Researcher: The target is a cytochrome c domain-containing protein from Zetaproteobacteria.

Target sequence: MKKMMQLGLVISTVLMGATVTYANDAAEGIDAAKLFKKKCAMCHAIDKNKTGPAVKGMNSDSEALRSAITNGQNRMPKFGEKFSAEEIDALVLYIQAQK

Starting minibinder: MIDFLIRIVRENLAVTDPDQIEGYAEDLVDMVVQGLNRSMSARIKRRYIRRIIRALSEAPSDAEKVRLARRILTEFRNAVLNQ

Modeller: Every structure and every effect of a sequence change here comes from prediction, not measurement.

Researcher: The first variant carries binder substitutions F4→M, E11→H and L28→I. F4 rests against target T51 and R75, E11 hydrogen-bonds to the target's T51 backbone, and L28 touches its M42. How does affinity change?

Modeller: Predicted affinity falls sharply, so the starting design remains our template. I28 still touches target M42, but M4 reaches only R75, and H11 lies against K50. Losing both contacts with T51 may be the cost.

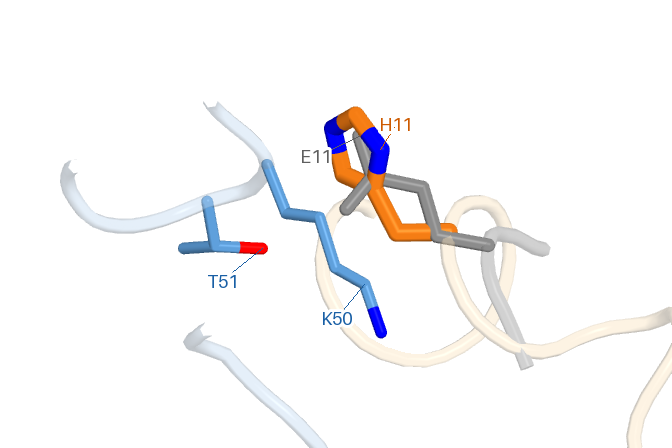
E11→H near target K50 and T51, with the old side chain gray, the new one orange and target residues blue. These views use one predicted model apiece and draw its polar contacts as dashes; the text counts only contacts that most of the models share.

Researcher: Next are N12→M and Y24→F. Both original residues touch target M42, and N12 hydrogen-bonds to its backbone and to K50. Is affinity gained or lost?

Modeller: Much is lost in the prediction, and no reliable pose emerges. Methionine cannot reproduce asparagine's hydrogen bonds, which could explain it.

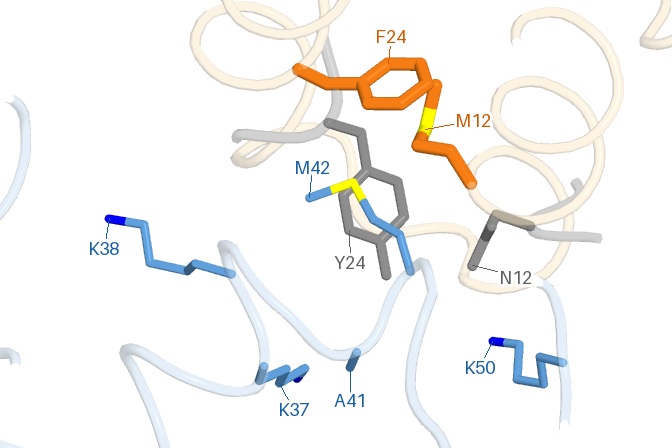
Y24→F and N12→M near target K37, K38, M42 and K50.

Researcher: Are I8→D, D19→A and L28→A favourable? I8 sits against target M42, C43 and T51, D19 grazes K34 and K38, and L28 meets M42.

Modeller: They are predicted to be strongly unfavourable, with the binder's placement uncertain. Adding charge and removing bulk probably both undermine the hydrophobic cover over target M42.

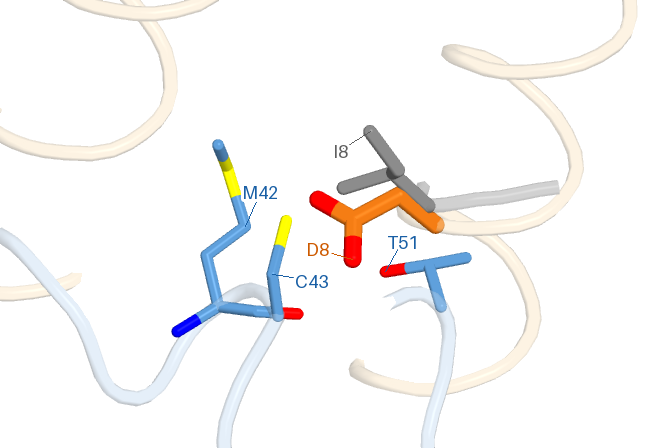
I8→D, overlaid on the earlier design's pose, near target M42, C43 and T51.

Researcher: Would N12→F, D19→E and Y24→F bind better or worse? This replaces N12's hydrogen bonds, D19's glancing lysine contacts and the tyrosine against target M42.

Modeller: Far worse, by prediction, and again without a dependable pose. Phenylalanine also lacks N12's polar amide, though the shared Y24→F remains a possible cause.

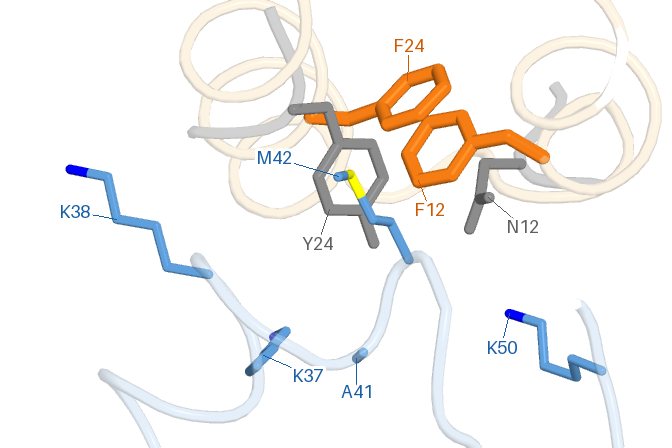
N12→F and Y24→F near target K37, K38, M42 and K50.

Researcher: Now V9→I with Y24→F. V9 has no lasting target contact, while Y24 leans on target M42. Is this weaker than the template?

Modeller: No, predicted binding is stronger, and this becomes the template. F24 keeps the M42 contact, I9 stays off the target, and binder D27 loses its salt bridge to target K82. The contacts don't explain the gain, but tolerance of F24 here points to N12 replacement in the earlier losses.

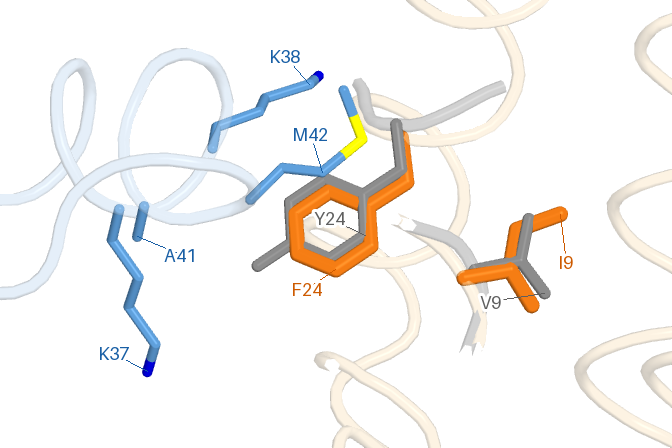
Y24→F and V9→I, with target K37, K38, A41 and M42.

Researcher: What follows from Q20→V and M31→N? Q20 lies along target K37 and hydrogen-bonds to its backbone, and M31 covers target P77.

Modeller: Predicted affinity drops steeply, leaving no trustworthy pose. Valine cannot make that hydrogen bond, and short, polar asparagine seems a poor partner for a proline ring.

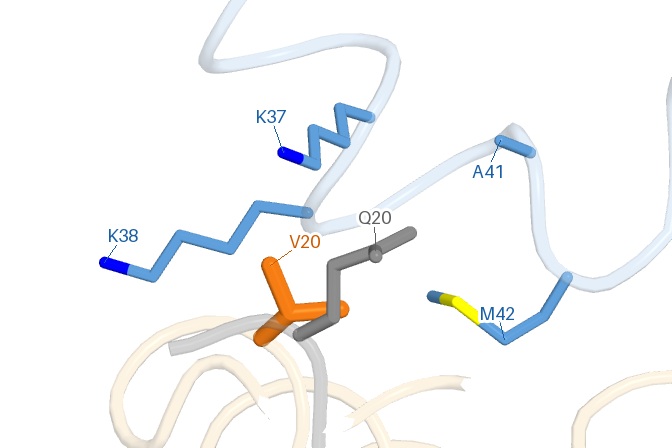
Q20→V near target K37, K38, A41 and M42.

Researcher: Do R7→K, E22→P and E26→G gain or lose affinity? R7 brushes target K50 and T51, while E22 and E26 form salt bridges with K38 and K39.

Modeller: They lose heavily in the model. K7 still only brushes the target, both salt bridges vanish, and binder Q20 leaves target K37. Proline and glycine may also destabilize the second helix.

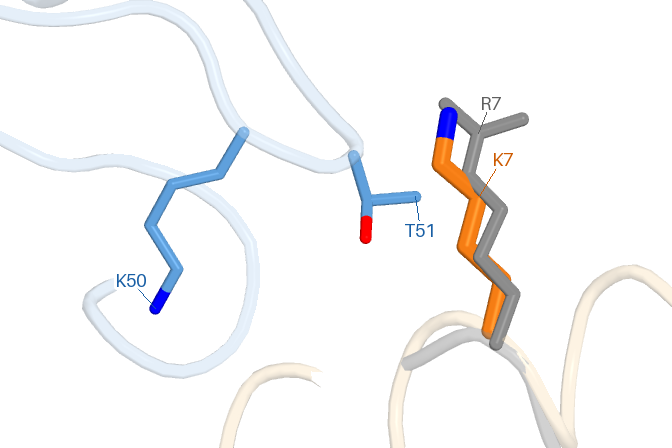
R7→K near target K50 and T51.

Researcher: Are D19→E, F24→M and E64→A helpful? D19 skims target K34 and K38, F24 touches M42, and E64, on the binder's fourth helix, has no steady partner.

Modeller: Together they are predicted to be about neutral, so the template stays. E19 forms a salt bridge with target K34, M24 retains M42, and A64 remains uninvolved. An extra salt bridge need not bring a net gain.

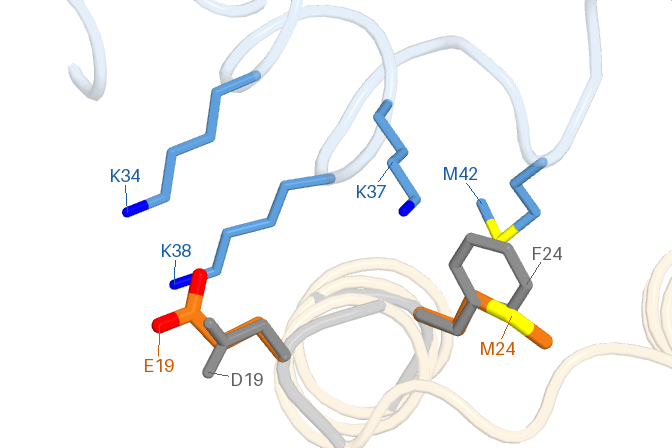
F24→M and D19→E near target K34, K37, K38 and M42.

Researcher: Is D27→Q with Q34→L worth ordering? D27 pairs with target K39, and Q34 touches P77 and hydrogen-bonds to the K78 backbone.

Modeller: Expected binding is much worse. Q27 hydrogen-bonds to the target's K39 backbone and touches K39 and M42, but L34 hardly reaches P77. Losing Q34's backbone bond is a plausible cause, though D27's charge goes too.

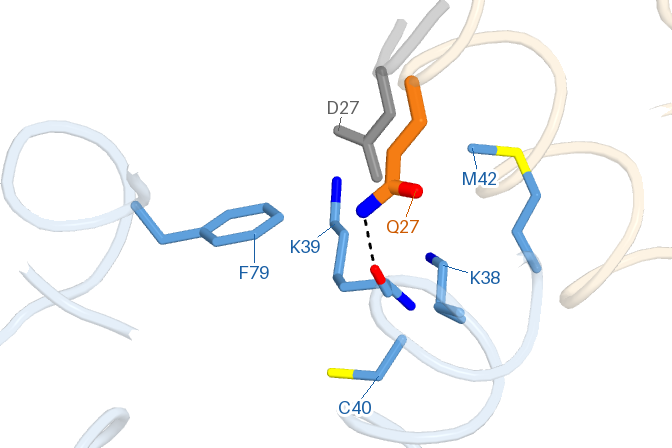
D27→Q near target K38, K39, M42 and F79.

Researcher: Take Q20→A, E26→K and D27→E. Q20 holds the target's K37 backbone, and both acids pair with K39. Is binding poorer?

Modeller: Yes, the prediction is poorer. E27 bridges to target K39 and K82 and touches M42, but A20 meets K37 without a hydrogen bond, K26 scarcely contacts K39, and binder E22 loses K38. A positive charge facing these lysines probably offsets E27's new contacts.

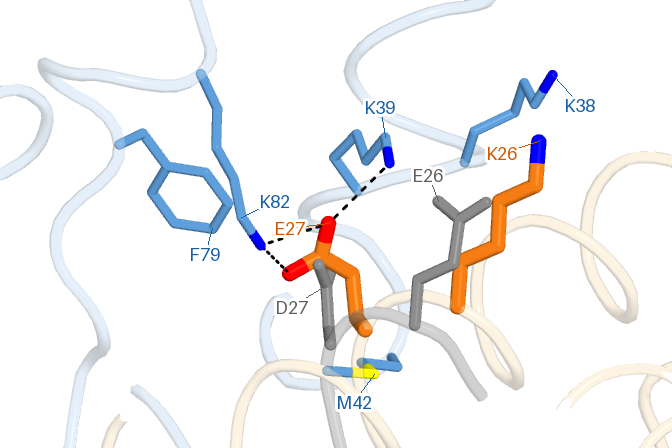
D27→E and E26→K near target K38, K39, M42 and K82.

Researcher: How about D19→E, D27→N and A42→E? D19 grazes target K34 and K38, D27 pairs with K39, and A42, on the binder's third helix, makes no steady contact.

Modeller: Predicted affinity rises, and all three enter the template. E19 bridges to target K34, and E42 just reaches K82. N27 hydrogen-bonds to both the backbone and side chain of K39 while touching M42 and F79. A compact, neutral amide may suit this partly hydrophobic spot, although its contribution isn't isolated.

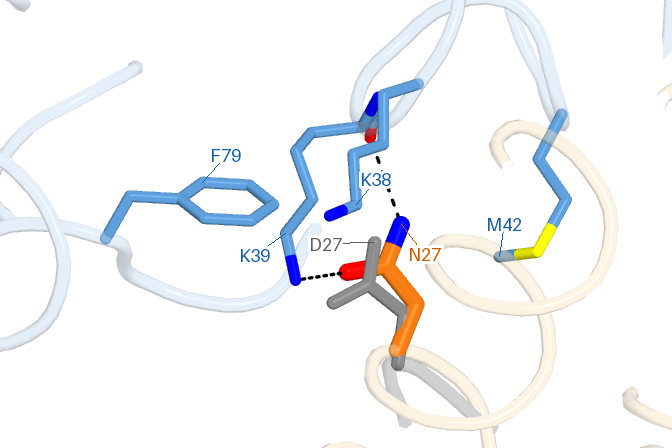
D27→N near target K38, K39, M42 and F79.

Researcher: Is affinity gained with I8→Y, L28→W and M31→I? I8 contacts target M42, C43 and T51, L28 contacts M42, and M31 contacts P77.

Modeller: No, the predicted loss is large, and the pose is unresolved. Two bulky rings may overcrowd target M42. With the earlier I8→D and L28→A variant, this suggests that size matters alongside hydrophobicity.

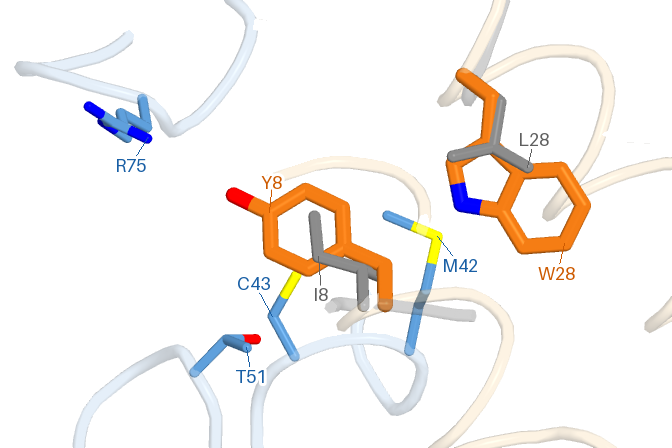
I8→Y and L28→W near target M42, C43, T51 and R75.

Researcher: Are Q20→D, D30→Y and Q34→W favourable? Q20 holds target K37, D30 pairs with K82, and Q34 touches P77 and K78, bonding to the latter's backbone.

Modeller: They are computed to be very unfavourable, despite new contacts. D20 bridges to target K37, Y30 touches P77 and K82 and takes over the K78 bond, and W34 spreads across R75, M76 and P77. However, the K82 salt bridge goes, binder E22 loses K38, and N27 loses F79 and one bond to K39. The rings may shift the helix.

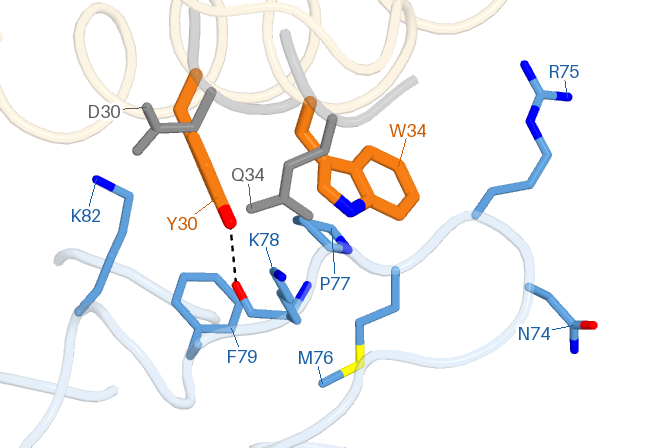
Q34→W and D30→Y near target R75, M76, P77, K78 and K82.

Researcher: Would Q20→K, F24→W and N27→Y bind better or worse? Q20 contacts target K37, F24 touches A41 and M42, and N27 holds K39, M42 and F79.

Modeller: Much worse in the prediction, with no convincing placement. Crowding around target M42 and repulsion from K37 are both plausible.

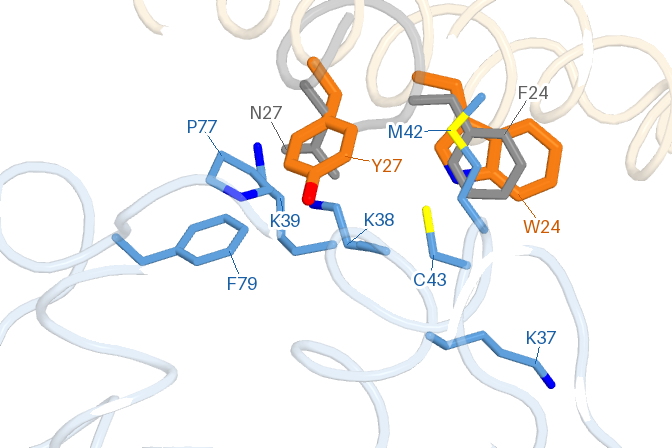
N27→Y and F24→W near target K37, K39, M42 and F79.

Researcher: Consider R7→K, E22→S and E26→R. R7 sits near the like-charged target R75, and the glutamates pair with K38 and K39. Does binding weaken?

Modeller: Yes, greatly, according to the model. K7 and S22 have no stable partners, and R26 only grazes target K39. Binder D17 also loses its salt bridge to K37, and N27 a bond to K39. These target lysines appear to need acidic partners.

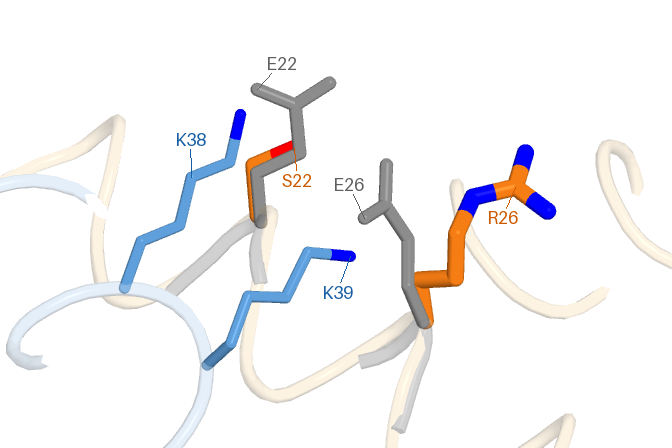
E26→R and E22→S near target K38 and K39.

Researcher: What do N12→F, Q20→T and S39→K do? N12 bonds to target M42 and K50, Q20 to K37, and S39, in a binder loop, has no regular contact.

Modeller: Predicted affinity plunges. T20 touches target K37 and K38, and binder D17 now rests against K37, but neither F12 nor the binder's K39 engages the target. Binder I8 also loses M42, and E22 loses K38. N12 again looks like an anchor.

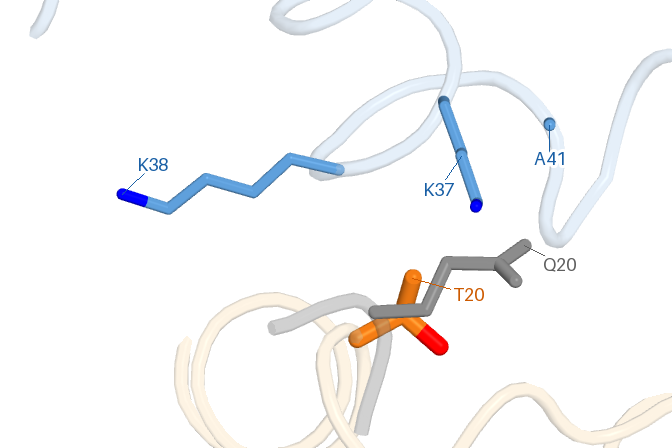
Q20→T near target K37, K38 and A41.

Researcher: Do E19→D, F24→M and T74→I gain or lose? E19 pairs with target K34, F24 touches A41 and M42, and T74, on the binder's fourth helix, lacks a steady partner.

Modeller: They gain predicted affinity and form the new template. The restored D19 now lies against target K38 and pairs with it, M24 keeps M42, I74 stays clear, and Q20 loses its K37 backbone bond. Flexible methionine may let the helix settle differently, but it also appeared in a neutral variant, so the credit is unclear.

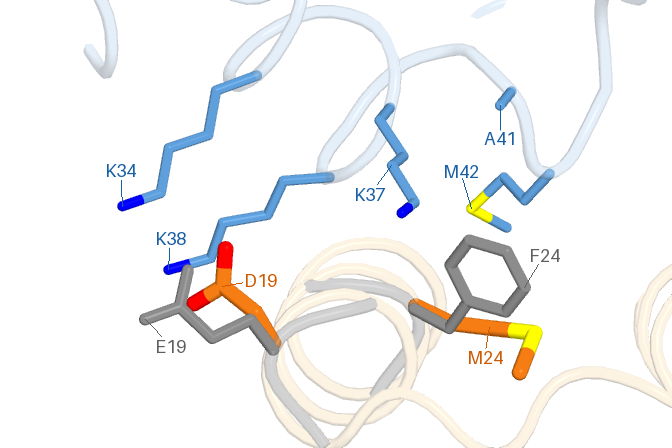
F24→M and E19→D near target K34, K38, A41 and M42.

Researcher: Are N12→D, E26→R and D30→E beneficial? N12 bonds to the target's M42 backbone and K50, E26 pairs with K39, and D30 with K82.

Modeller: They are predicted to be very harmful. D12 bridges to target K50 but loses M42, E30 retains K82, and R26 puts a positive charge beside K39. Binder D19 and E22 both lose K38. Repulsion probably contributes, as may aspartate's inability to donate a hydrogen bond as asparagine does.

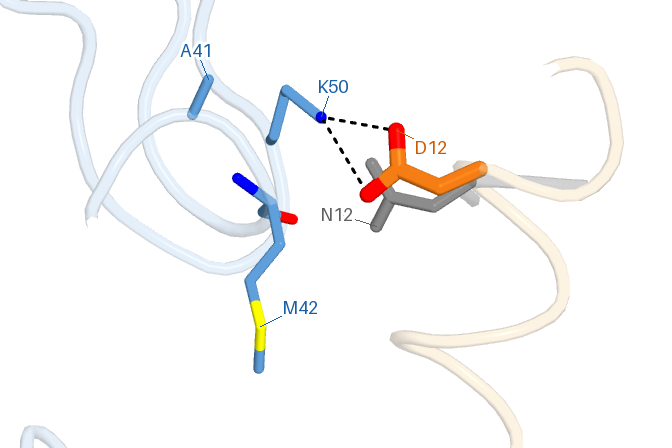
N12→D near target A41, M42 and K50.

Researcher: Should I order E11→D with M31→R? E11 hydrogen-bonds to the backbone and side chain of target T51, and M31 covers P77.

Modeller: Expected binding is far worse. R31 keeps target P77 and bonds to the R75 backbone, but D11 is left grazing K50 and T51, probably for lack of reach. Binder D19 also loses K38, and N27 its bond to the K39 backbone.

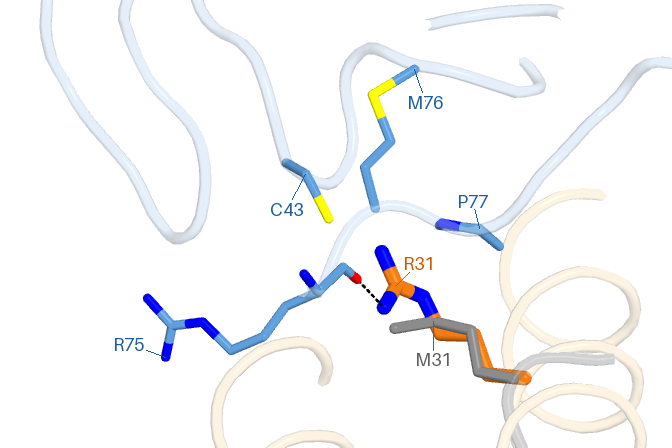
M31→R near target C43, R75, M76 and P77.

Researcher: Which design is best overall?

Modeller: The current template, carrying V9→I, Y24→M, D27→N, A42→E and T74→I. Its interface is confidently modelled, and its predicted binding is far better than the starting design's.

Final sequence: MIDFLIRIIRENLAVTDPDQIEGMAENLVDMVVQGLNRSMSERIKRRYIRRIIRALSEAPSDAEKVRLARRILIEFRNAVLNQ

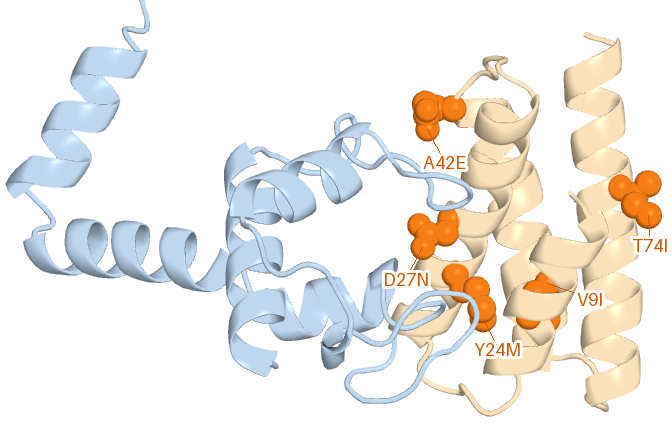
The final complex, with the target pale blue, the binder pale orange and side chains that differ from the start as orange spheres.

Researcher: What does this target want from a binder?

Modeller: The predictions favour medium-sized hydrophobic side chains around target M42, supplied by binder I8, L28 and M24, with phenylalanine also tolerated at 24. Binder F4 covers target T51 and R75, and M31 covers P77.

They also favour polar groups that reach the target's backbone: binder E11 to T51, N12 to M42, N27 to K39 and Q34 to K78. Around these, acids meet the target's lysines: binder D17 with K37, D19 and E22 with K38, E26 with K39, and D30 with K82. Binder Q20 rests against target K37.

Because substitutions came in groups, individual roles remain inferences. Still, the predictions argue against replacing N12 or Q20, removing the acids at 22 and 26, putting positive charge at 26, or adding bulky rings at binder positions 8, 27, 28, 30 and 34.